# Fitting a nanobody to a lipocalin-like protein from Kocuria

How can one binder satisfy both oily and polar surfaces? This site on a lipocalin-like domain-containing protein from Kocuria combines strands rich in aromatic side chains with loops bearing polar and acidic groups. Burying the former is favorable, but burying the latter costs energy unless new hydrogen bonds replace those made with water.

Every structure and binding outcome here comes from computation, not experiment.

Target sequence: MAISGTWVLHYSWGCTGNYGRTSFDFRAEGTFSGGGFSGSWRQLDGTLLLRFADGPAQYGGTVTGRVGTGAMSTFDGSLNGCWYLIEQGAAGSAEPSDRGADQPADVAGRRAEPGEAAPAELDAAGNRI

Starting nanobody: QVKLEESGGGLVQAGRSLRLSCAASEHLDNFYAMGWFRQAPGKERESVAVIIGNGGRTSYADSVKGRFTISRDNAKKTLYLQMNSLKPEDTAVYYCAARSPFGSSYDSWGQGTQVTVSS

Here is the predicted structure of the unmutated complex.
């Protein structure tokens, strides 16, 4: 089944257990957007690949039903992370900004981390802006 | 959404030290990179020091190497810039910035804190 609708990406660079969260809307033509960012997705059965248009990393993993999990790595290999996805928008899916109160879509202890480099405007050396 | 707030700027005599702080509204692990940037009057904004990933790789502008140290305290959600052996040419507005893991640029910026180094 193709991923569609609103999902919350939980991400943890270094798989450290501190997760960021951002909602994305997945569309049938293989695009997604949310939080001011966009990208493309591909899915074969349960396997899911995500690529942010301007980000530094490739995301890959598995989706089963309303849950996905996986890893990501920067294209230069310098940073790796963990992620999971939870479908929102079906029922009772709003995630409060209060961190784990009413909407346990982000159960404490599950983690993912983002990361991506595409057009590198600023790098570690600080050589451009 | 993400808020960054700098503090610790001020007027300081050349040769002295100053420590800048940047408080973030979320865990520092959520950013691909964070850094300190500065802009002197009439000049373009330049990178001063950056720290990348949770492994903490750092990079410095040549003009501050050996004098400035970037660091962070994840428990306090705070990024620091220790500035030693300050020179008048370090006078600028200093900005804290963070780069989201989903994009190519620093997309979160503080309002800046003035550092003035007198001779």
């Amino acid at each position: 089944m193709a991923i569609s609708g609103t999902w919350v990406l939980h991400y943890s660079w270094g798989c450290t257990g501190n997760y960021g969260r951002t909602s994305f809307d997945f569309r049938a033509e293989g695009t997604f957007s949310g939080g001011g960012f966009s990208g493309s997705w591909r899915q074969l059965d349960g396997t899911l690949l995500l690529r942010f248009a301007d980000g530094p990393a490739q995301y890959g993993g598995t989706v089963t039903g309303r849950v996905g999990t996986g890893a990501m790595s920067t294209f230069d290999g310098s940073l790796n992370g963990c992620w999971y996805l939870i479908e929102q928008g079906a029922a009772g899916s709003a995630e409060p900004s209060d961190r784990g109160a009413d909407q346990p879509a982000d159960v404490a202890g599950r983690r993912a981390e983002p990361g991506e480099a595409a057009p590198a405007e600023l790098d570690a050396a600080g050589n451009r802006i | 959404q993400v808020k960054l707030e700098e503090s610790g700027g001020g007027l300081v005599q050349a040769g002295r030290s100053l420590r800048l702080s940047c408080a973030a509204s979320e865990h520092l692990d959520n950013f691909y990179a964070m850094g300190w940037f500065r802009q002197a009057p009439g000049k373009e904004r330049e990178s001063v020091a950056v720290i990348i990933g949770n492994g903490g790789r750092t990079s410095y502008a040549d003009s501050v190497k050996g004098r400035f140290t970037i660091s962070r305290d994840n428990a306090k959600k705070t990024l620091y810039l220790q500035m030693n052996s300050l020179k008048p040419e370090d006078t600028a507005v200093y900005y804290c910035a963070a780069r989201s893991p989903f994009g190519s640029s620093y997309d979160s910026w503080g309002q800046g804190t003035q550092v003035t180094v007198s001779s």

Numbering runs sequentially along each chain rather than following an antibody scheme. Substitutions always belong to the binder, and each step modifies the best design so far and is compared with it.

## Step 1

Is the p.Tyr106Phe variant expected to bind better or worse than the starting design?

Prediction: Neither; it is about the same. In CDR3, binder Tyr106 rests against target Leu122. Without the hydroxyl, the pose shifts and the ring only grazes target Glu116, so the original contact seems dispensable. Tyrosine stays.

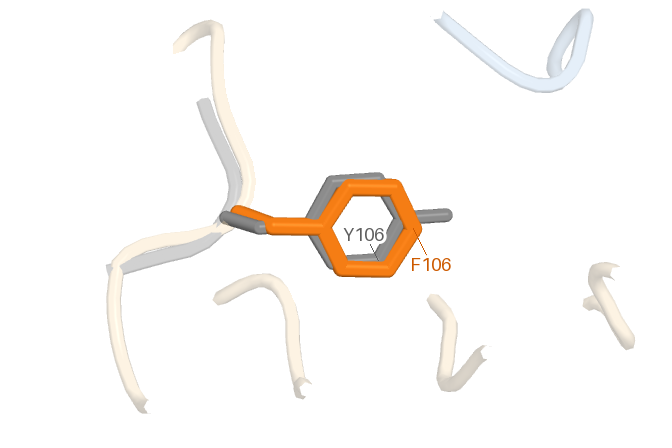
The p.Tyr106Phe site, with the old binder overlaid on the new pose, shows the old side chain in gray and the new in orange, with no target residue (blue in other close-ups) near enough to draw. The close-ups each come from a single predicted structure, whose polar contacts are dashed; the description keeps to bonds found in a majority of the models.

## Step 2

Would p.Asn54Tyr + p.Ser105Phe + p.Tyr106Leu make modelled binding weaker or stronger?

Prediction: Weaker, most likely. Beforehand, binder Asn54 in CDR2 hydrogen-bonds to the backbone of target Trp13, while binder Ser105 has no stable partner. This more hydrophobic variant cannot be placed reliably, leaving the cause unclear, and is dropped.

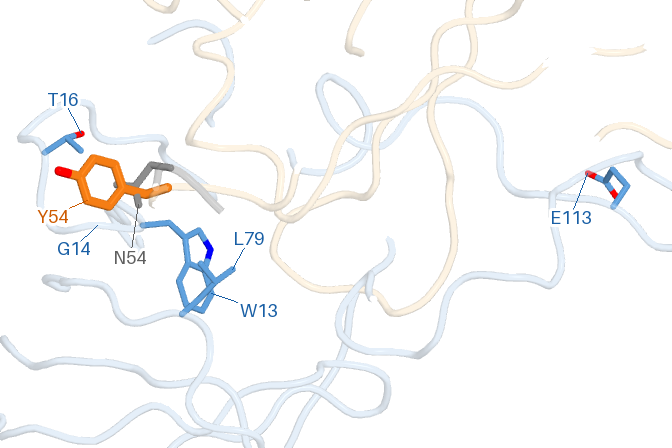
The p.Asn54Tyr site is shown with target Trp13, Gly14, Thr16 and Leu79.

## Step 3

Does p.Ser59Leu raise, lower or preserve predicted binding?

Prediction: It preserves it. Binder Ser59 in CDR2 skims target Ala124 and Ala125, and leucine merely skims target Pro119 in a shifted pose. The larger side chain apparently finds little to bury and is not adopted.

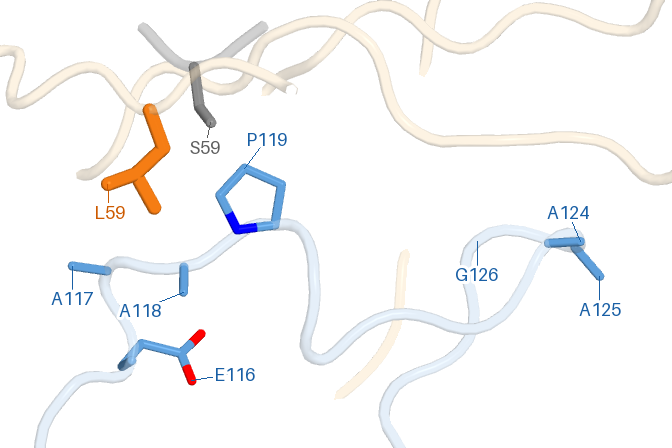
The p.Ser59Leu site is shown with target Pro119, Ala124 and Ala125.

## Step 4

Would p.Asp29Glu + p.Ser105Glu + p.Asp107Gly leave the modelled binder holding the target any differently?

Prediction: Yes, more strongly. In CDR1, the longer Glu29 hydrogen-bonds to target Asn18 instead of Thr16. As the pose adjusts, binder Asn30 bonds to the backbone of target Trp13, and binder Ser104 settles against target Asp54. In CDR3, Glu105 has no steady contact, and position 107 remains marginal. Extra reach at 29 may help, but the credit belongs to the group, which is carried forward.

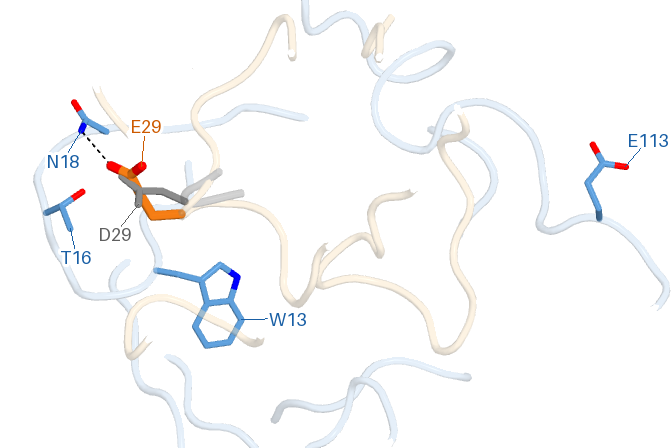
The p.Asp29Glu site is shown with target Trp13, Thr16 and Asn18.

## Step 5

What does p.Glu29Asp + p.Phe102Met + p.Gly107Ser do to the computed strength of the complex?

Prediction: It weakens it greatly. Binder Phe102 in CDR3 nestles among target Leu9, Tyr11, Thr22, Phe24, Phe37, Phe52 and Tyr59. Methionine retains only Tyr11, Phe37 and Phe52, suggesting an underfilled pocket. Binder Asp29 returns to target Thr16, Ser107 stays peripheral, and Ser100 loses target Phe37. The set is discarded.

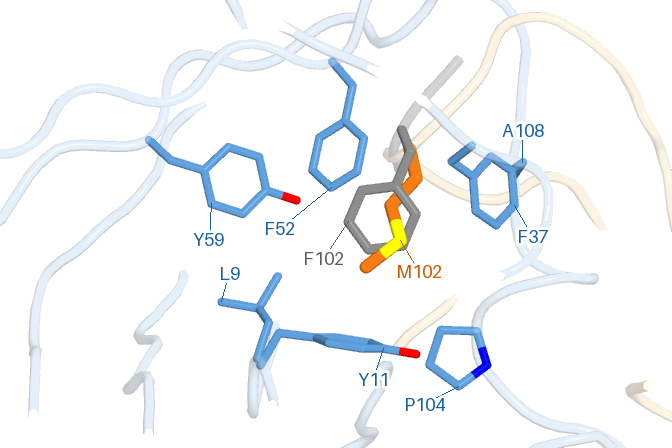
The p.Phe102Met site is shown with target Leu9, Tyr11, Phe37, Phe52 and Tyr59.

## Step 6

Does p.Asn54Gln + p.Phe102Trp hurt predicted binding?

Prediction: No, it helps. Binder Trp102 keeps phenylalanine's pocket contacts and adds a hydrogen bond to target Tyr59, chemistry that its indole NH allows. Binder Asn54 has only glancing contacts by now, whereas Gln54 packs against target Leu79 and hydrogen-bonds with Asn80 and the Ser78 backbone. Binder Pro101 also gains a backbone bond with target Ala57. Either substitution could drive the gain, and both are kept.

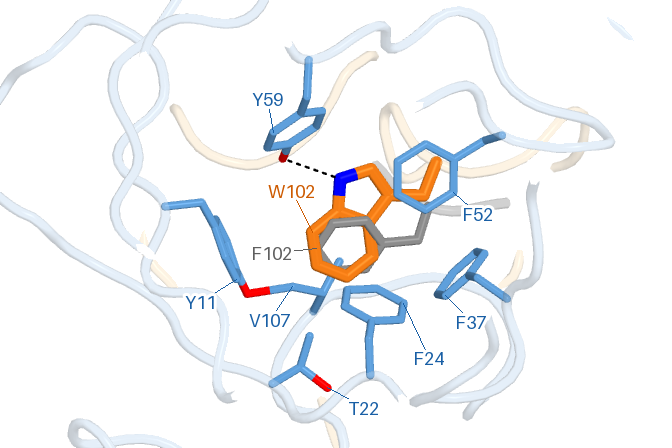
The p.Phe102Trp site is shown with target Tyr11, Phe24, Phe37, Phe52 and Tyr59.

## Step 7

Should the p.Gly103His + p.Gly107Thr variant bind better or worse in the model?

Prediction: Worse; binding drops sharply. Binder Gly103 lies close to target Phe37 and the Asp54–Pro56 loop, while Gly107 brushes target Ala112. No dependable pose emerges. Replacing these glycines may crowd the site or restrict CDR3's backbone, and both stay.

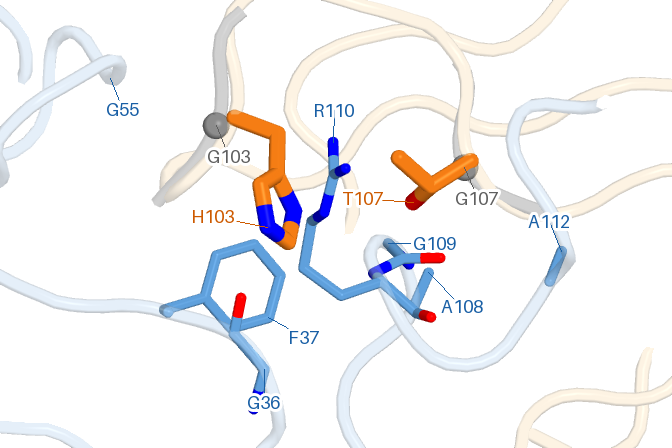
The p.Gly103His + p.Gly107Thr variant is overlaid on the earlier pose, near target Phe37, Gly55 and Ala112.

## Step 8

Would p.Tyr32Arg give a weaker or stronger modelled complex?

Prediction: Much weaker, most likely. Binder Tyr32 in CDR1 lies against target Pro56, Thr74 and Leu79 and hydrogen-bonds to Asp76. Arginine could in principle pair with that aspartate, yet its variant has no reliable pose. A flat ring with a polar tip probably suits this mixed patch better, and tyrosine remains.

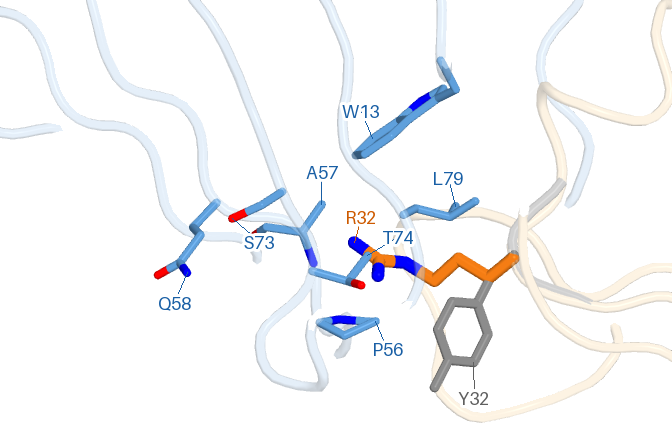
The p.Tyr32Arg variant is overlaid on the earlier pose, near target Pro56, Thr74 and Leu79.

## Step 9

Does p.Glu29Asp + p.Gly107Ser raise, lower or preserve computed binding?

Prediction: It lowers it. Binder Glu29 touches target Thr16 and bonds to Asn18, but the shorter aspartate makes only faint contacts. Ser107, like glycine, hardly meets the target. Lost reach is a plausible cause, though an effect of serine cannot be excluded. Neither is kept.

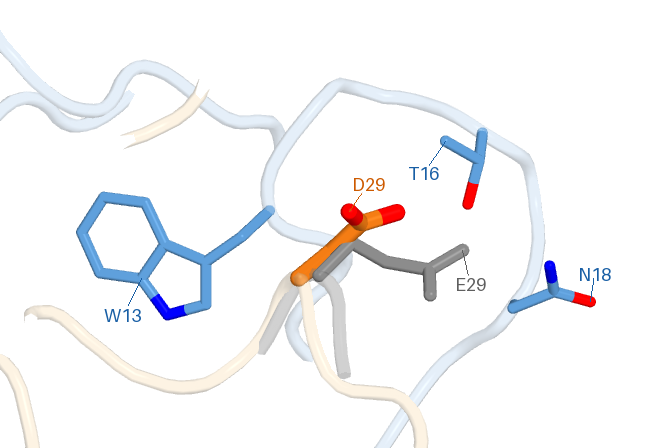
The p.Glu29Asp site is shown with target Trp13, Thr16 and Asn18.

## Step 10

Would p.Phe31Leu + p.Arg99Glu + p.Gly107Ala change predicted binding?

Prediction: Yes, it becomes far weaker. Binder Arg99 in CDR3 hydrogen-bonds to target Asn127, while Phe31 in CDR1 and Gly107 barely reach the target. The charge reversal replaces a hydrogen-bond donor with an acceptor, but without a trustworthy pose no single cause stands out. The variant is set aside.

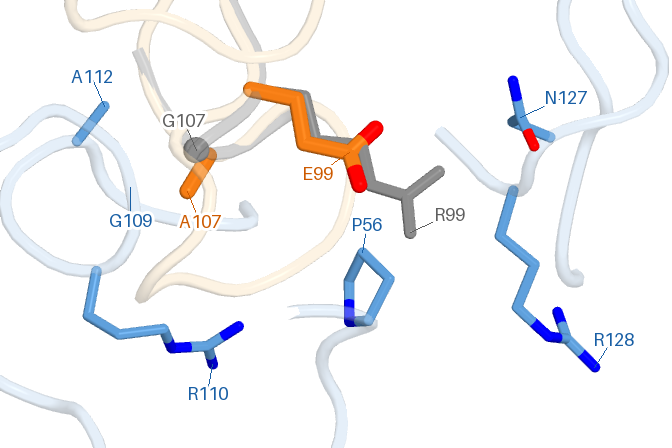
The p.Arg99Glu + p.Gly107Ala substitutions are overlaid on the earlier pose, near target Arg110, Ala112 and Asn127.

## Step 11

What does p.Gly103Leu do to the modelled strength of the complex?

Prediction: It weakens it. Leucine turns glycine's light touch on target Phe37 into real packing, but the pose moves. The added contact presumably fails to repay the crowding or backbone strain beside binder Trp102. Glycine is retained.

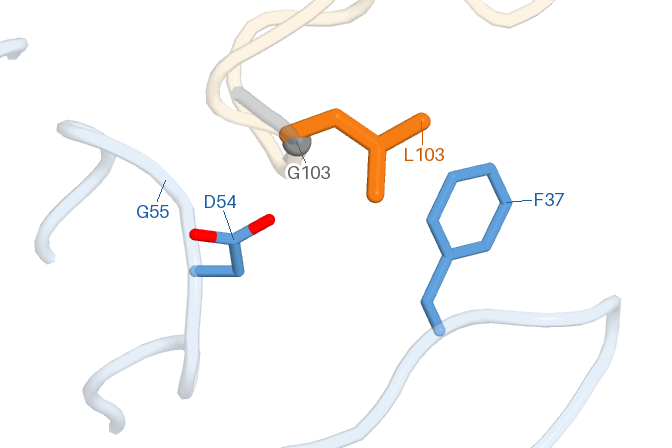
The p.Gly103Leu site is shown with target Phe37, Asp54 and Gly55.

## Step 12

Does p.Gly53Arg hurt computed binding?

Prediction: No, it helps. Binder Gly53 in CDR2 only brushes target Ser78 and Leu79. Arginine packs against Leu79 and hydrogen-bonds to the target's Trp13 backbone, a good match for a long chain with a donor tip. In the shifted pose, binder Glu26 gains packing and a hydrogen bond with target Tyr11. Binder Gln54 trades its Leu79 contact and Ser78 backbone bond for packing against target Ser78, and binder Tyr32 stops packing against target Asp76. Arg53 joins the best design so far.

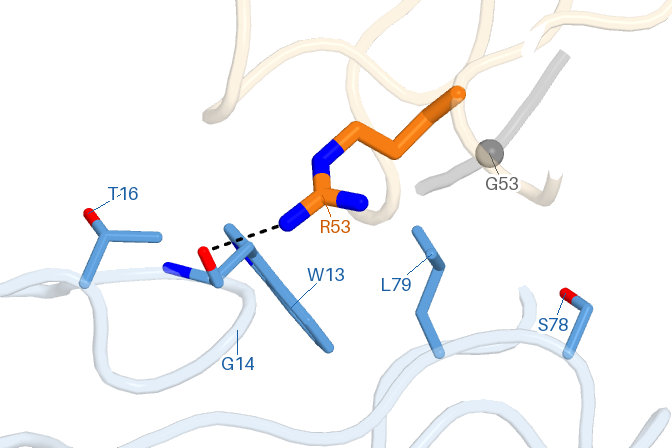
The p.Gly53Arg site is shown with target Trp13, Ser78 and Leu79.

## Step 13

Is the p.Glu29Tyr + p.Pro101Lys + p.Ser104Arg variant expected to bind better or worse?

Prediction: Far worse. Binder Glu29 bonds to target Asn18, Pro101 meets target Trp13 and Ala57, and Ser104 bonds to the target's Asp54 backbone. Long, charged replacements might disturb CDR3's close backbone fit, but the variant's pose is too uncertain to tell. It goes no further.

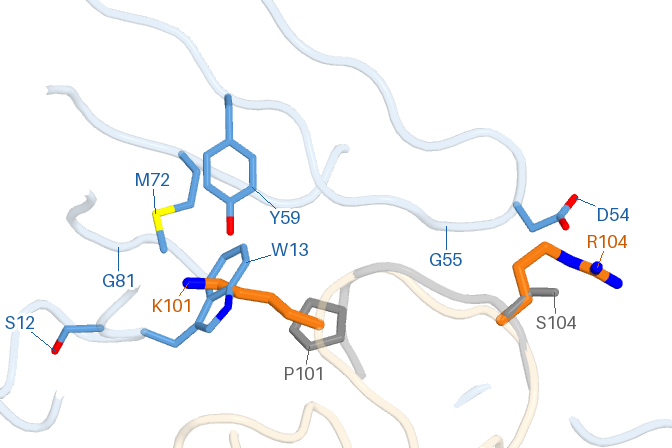
The p.Pro101Lys + p.Ser104Arg substitutions are overlaid on the earlier pose, near target Trp13, Asp54 and Tyr59.

## Step 14

Would p.Glu29Asp + p.Trp102Phe make predicted binding weaker or stronger?

Prediction: Much weaker, most likely. Binder Asp29 loses the bond to target Asn18, while Phe102 loses target Phe24 and the bond to Tyr59. Binder Glu26 also leaves target Tyr11. New contacts from binder Asn30, Arg53 and Pro101 apparently cannot compensate, so neither reversion is adopted.

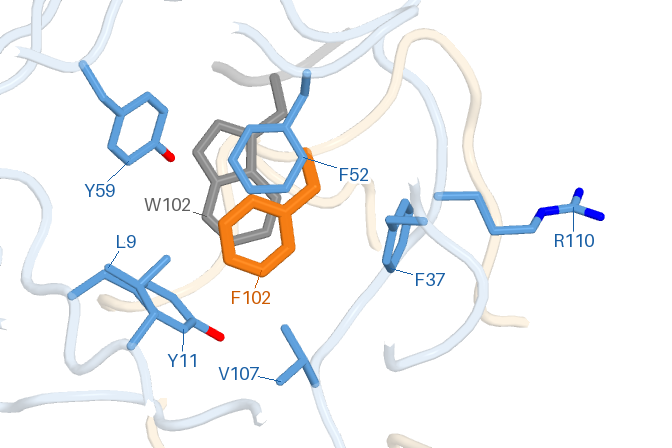
The p.Trp102Phe site is shown with target Leu9, Tyr11, Phe37, Phe52 and Tyr59.

## Step 15

Does p.Arg53Gly + p.Trp102Phe + p.Tyr106Phe raise, lower or preserve modelled binding?

Prediction: It lowers it greatly. Binder Gly53 gives up the bond to target Trp13, and Phe102 gives up target Thr22, Phe24 and the Tyr59 bond. Binder Phe106 loses tyrosine's contact with target Gly126. Since that last substitution is neutral in step 1, the other two are likelier causes. All are dropped.

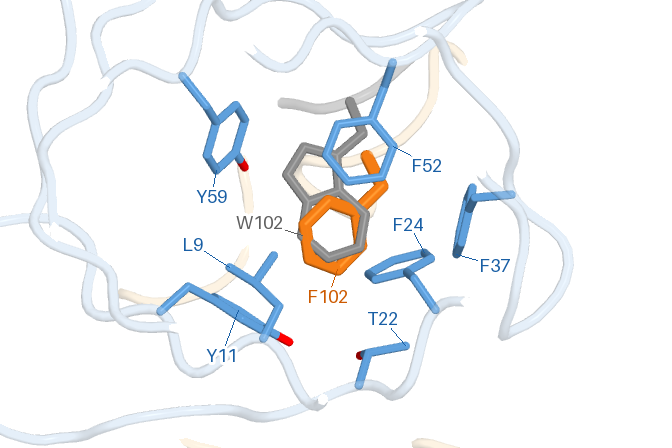
The p.Trp102Phe site is shown with target Tyr11, Thr22, Phe24 and Tyr59.

## Step 16

Would p.Trp102Met alter computed binding?

Prediction: Yes, it becomes weaker. Methionine still touches target Tyr11, Phe37, Phe52 and Tyr59, but loses Leu9, Thr22, Phe24 and the hydrogen bond. This isolated change suggests that hydrophobicity alone cannot replace the indole's breadth and polar group. Tryptophan stays.

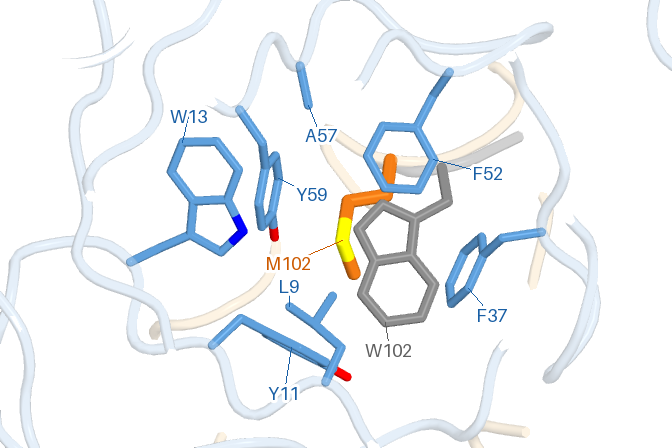
The p.Trp102Met site is shown with target Leu9, Tyr11, Phe37, Phe52 and Tyr59.

## Step 17

What does p.Pro101Tyr + p.Gly103Ile do to the predicted strength of the complex?

Prediction: It weakens it severely. Binder Pro101 sits against target Trp13, and Gly103 skirts the target's Asp54–Pro56 loop. With both enlarged, no credible pose is found. Proline and glycine may shape the turn that presents binder Trp102, and both remain.

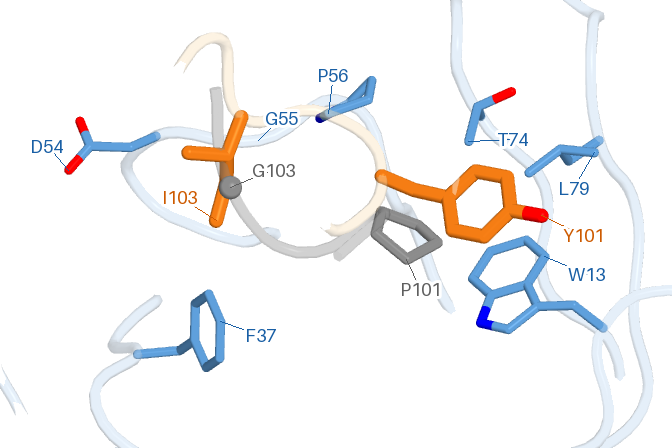
The p.Pro101Tyr + p.Gly103Ile variant is overlaid on the earlier pose, near target Trp13, Phe37 and Asp54.

## Step 18

Does p.Glu29Phe + p.Glu105Leu hurt modelled binding?

Prediction: Yes, badly. Phenylalanine cannot reproduce binder Glu29's side-chain hydrogen bonding with target Asn18. Binder Glu105 has no stable partner, so contacts do not explain any role for leucine. The variant lacks a reliable pose and is discarded.

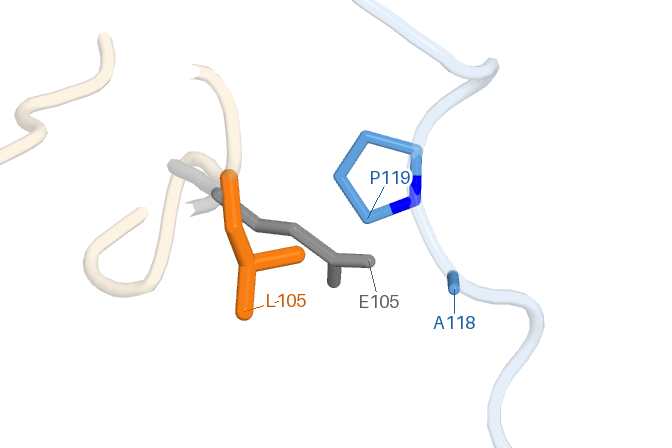
The p.Glu105Leu substitution is overlaid on the earlier pose, near target Ala118 and Pro119.

## The resulting design

The best design overall comes from step 12 and carries p.Asp29Glu + p.Gly53Arg + p.Asn54Gln + p.Phe102Trp + p.Ser105Glu + p.Asp107Gly. It is predicted to bind far better than the starting nanobody, with a confidently modelled interface.

Final sequence: QVKLEESGGGLVQAGRSLRLSCAASEHLENFYAMGWFRQAPGKERESVAVIIRQGGRTSYADSVKGRFTISRDNAKKTLYLQMNSLKPEDTAVYYCAARSPWGSEYGSWGQGTQVTVSS

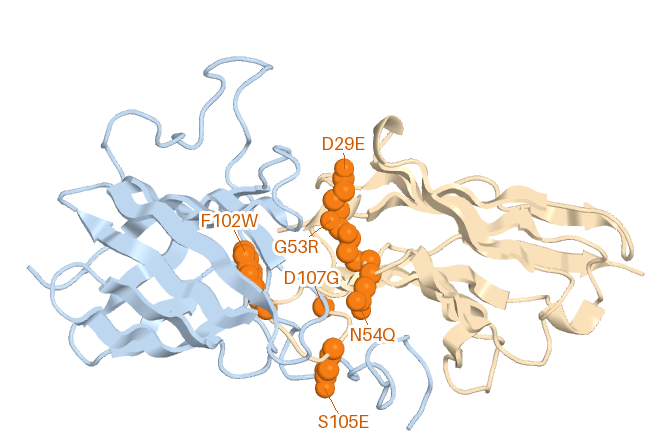
The whole final complex shows the target in pale blue, the binder in pale orange and the side chains that differ from the start as orange spheres.

## What this target wants

The predictions favor a large aromatic at binder position 102, ideally tryptophan, filling the target's strand-lined pocket and bonding to its Tyr59. Around it, they favor a compact turn of binder Pro101, Gly103 and Ser104, with backbone bonds to target Ala57 and Asp54.

Along the target's loops, they favor side chains that combine reach with hydrogen bonding: binder Arg53 for target Trp13 and Leu79, Tyr32 for target Asp76 and Leu79, and Glu29 for target Asn18. Binder Glu26, Asn30 and Gln54 add supporting contacts, although the benefits of Glu29 and Gln54 are never isolated.

The models argue against methionine at binder position 102, bulk at 103 and arginine at 32, and less directly against shortening Glu29 or making it aromatic. Added hydrophobicity at peripheral positions 59 and 106 brings no predicted gain.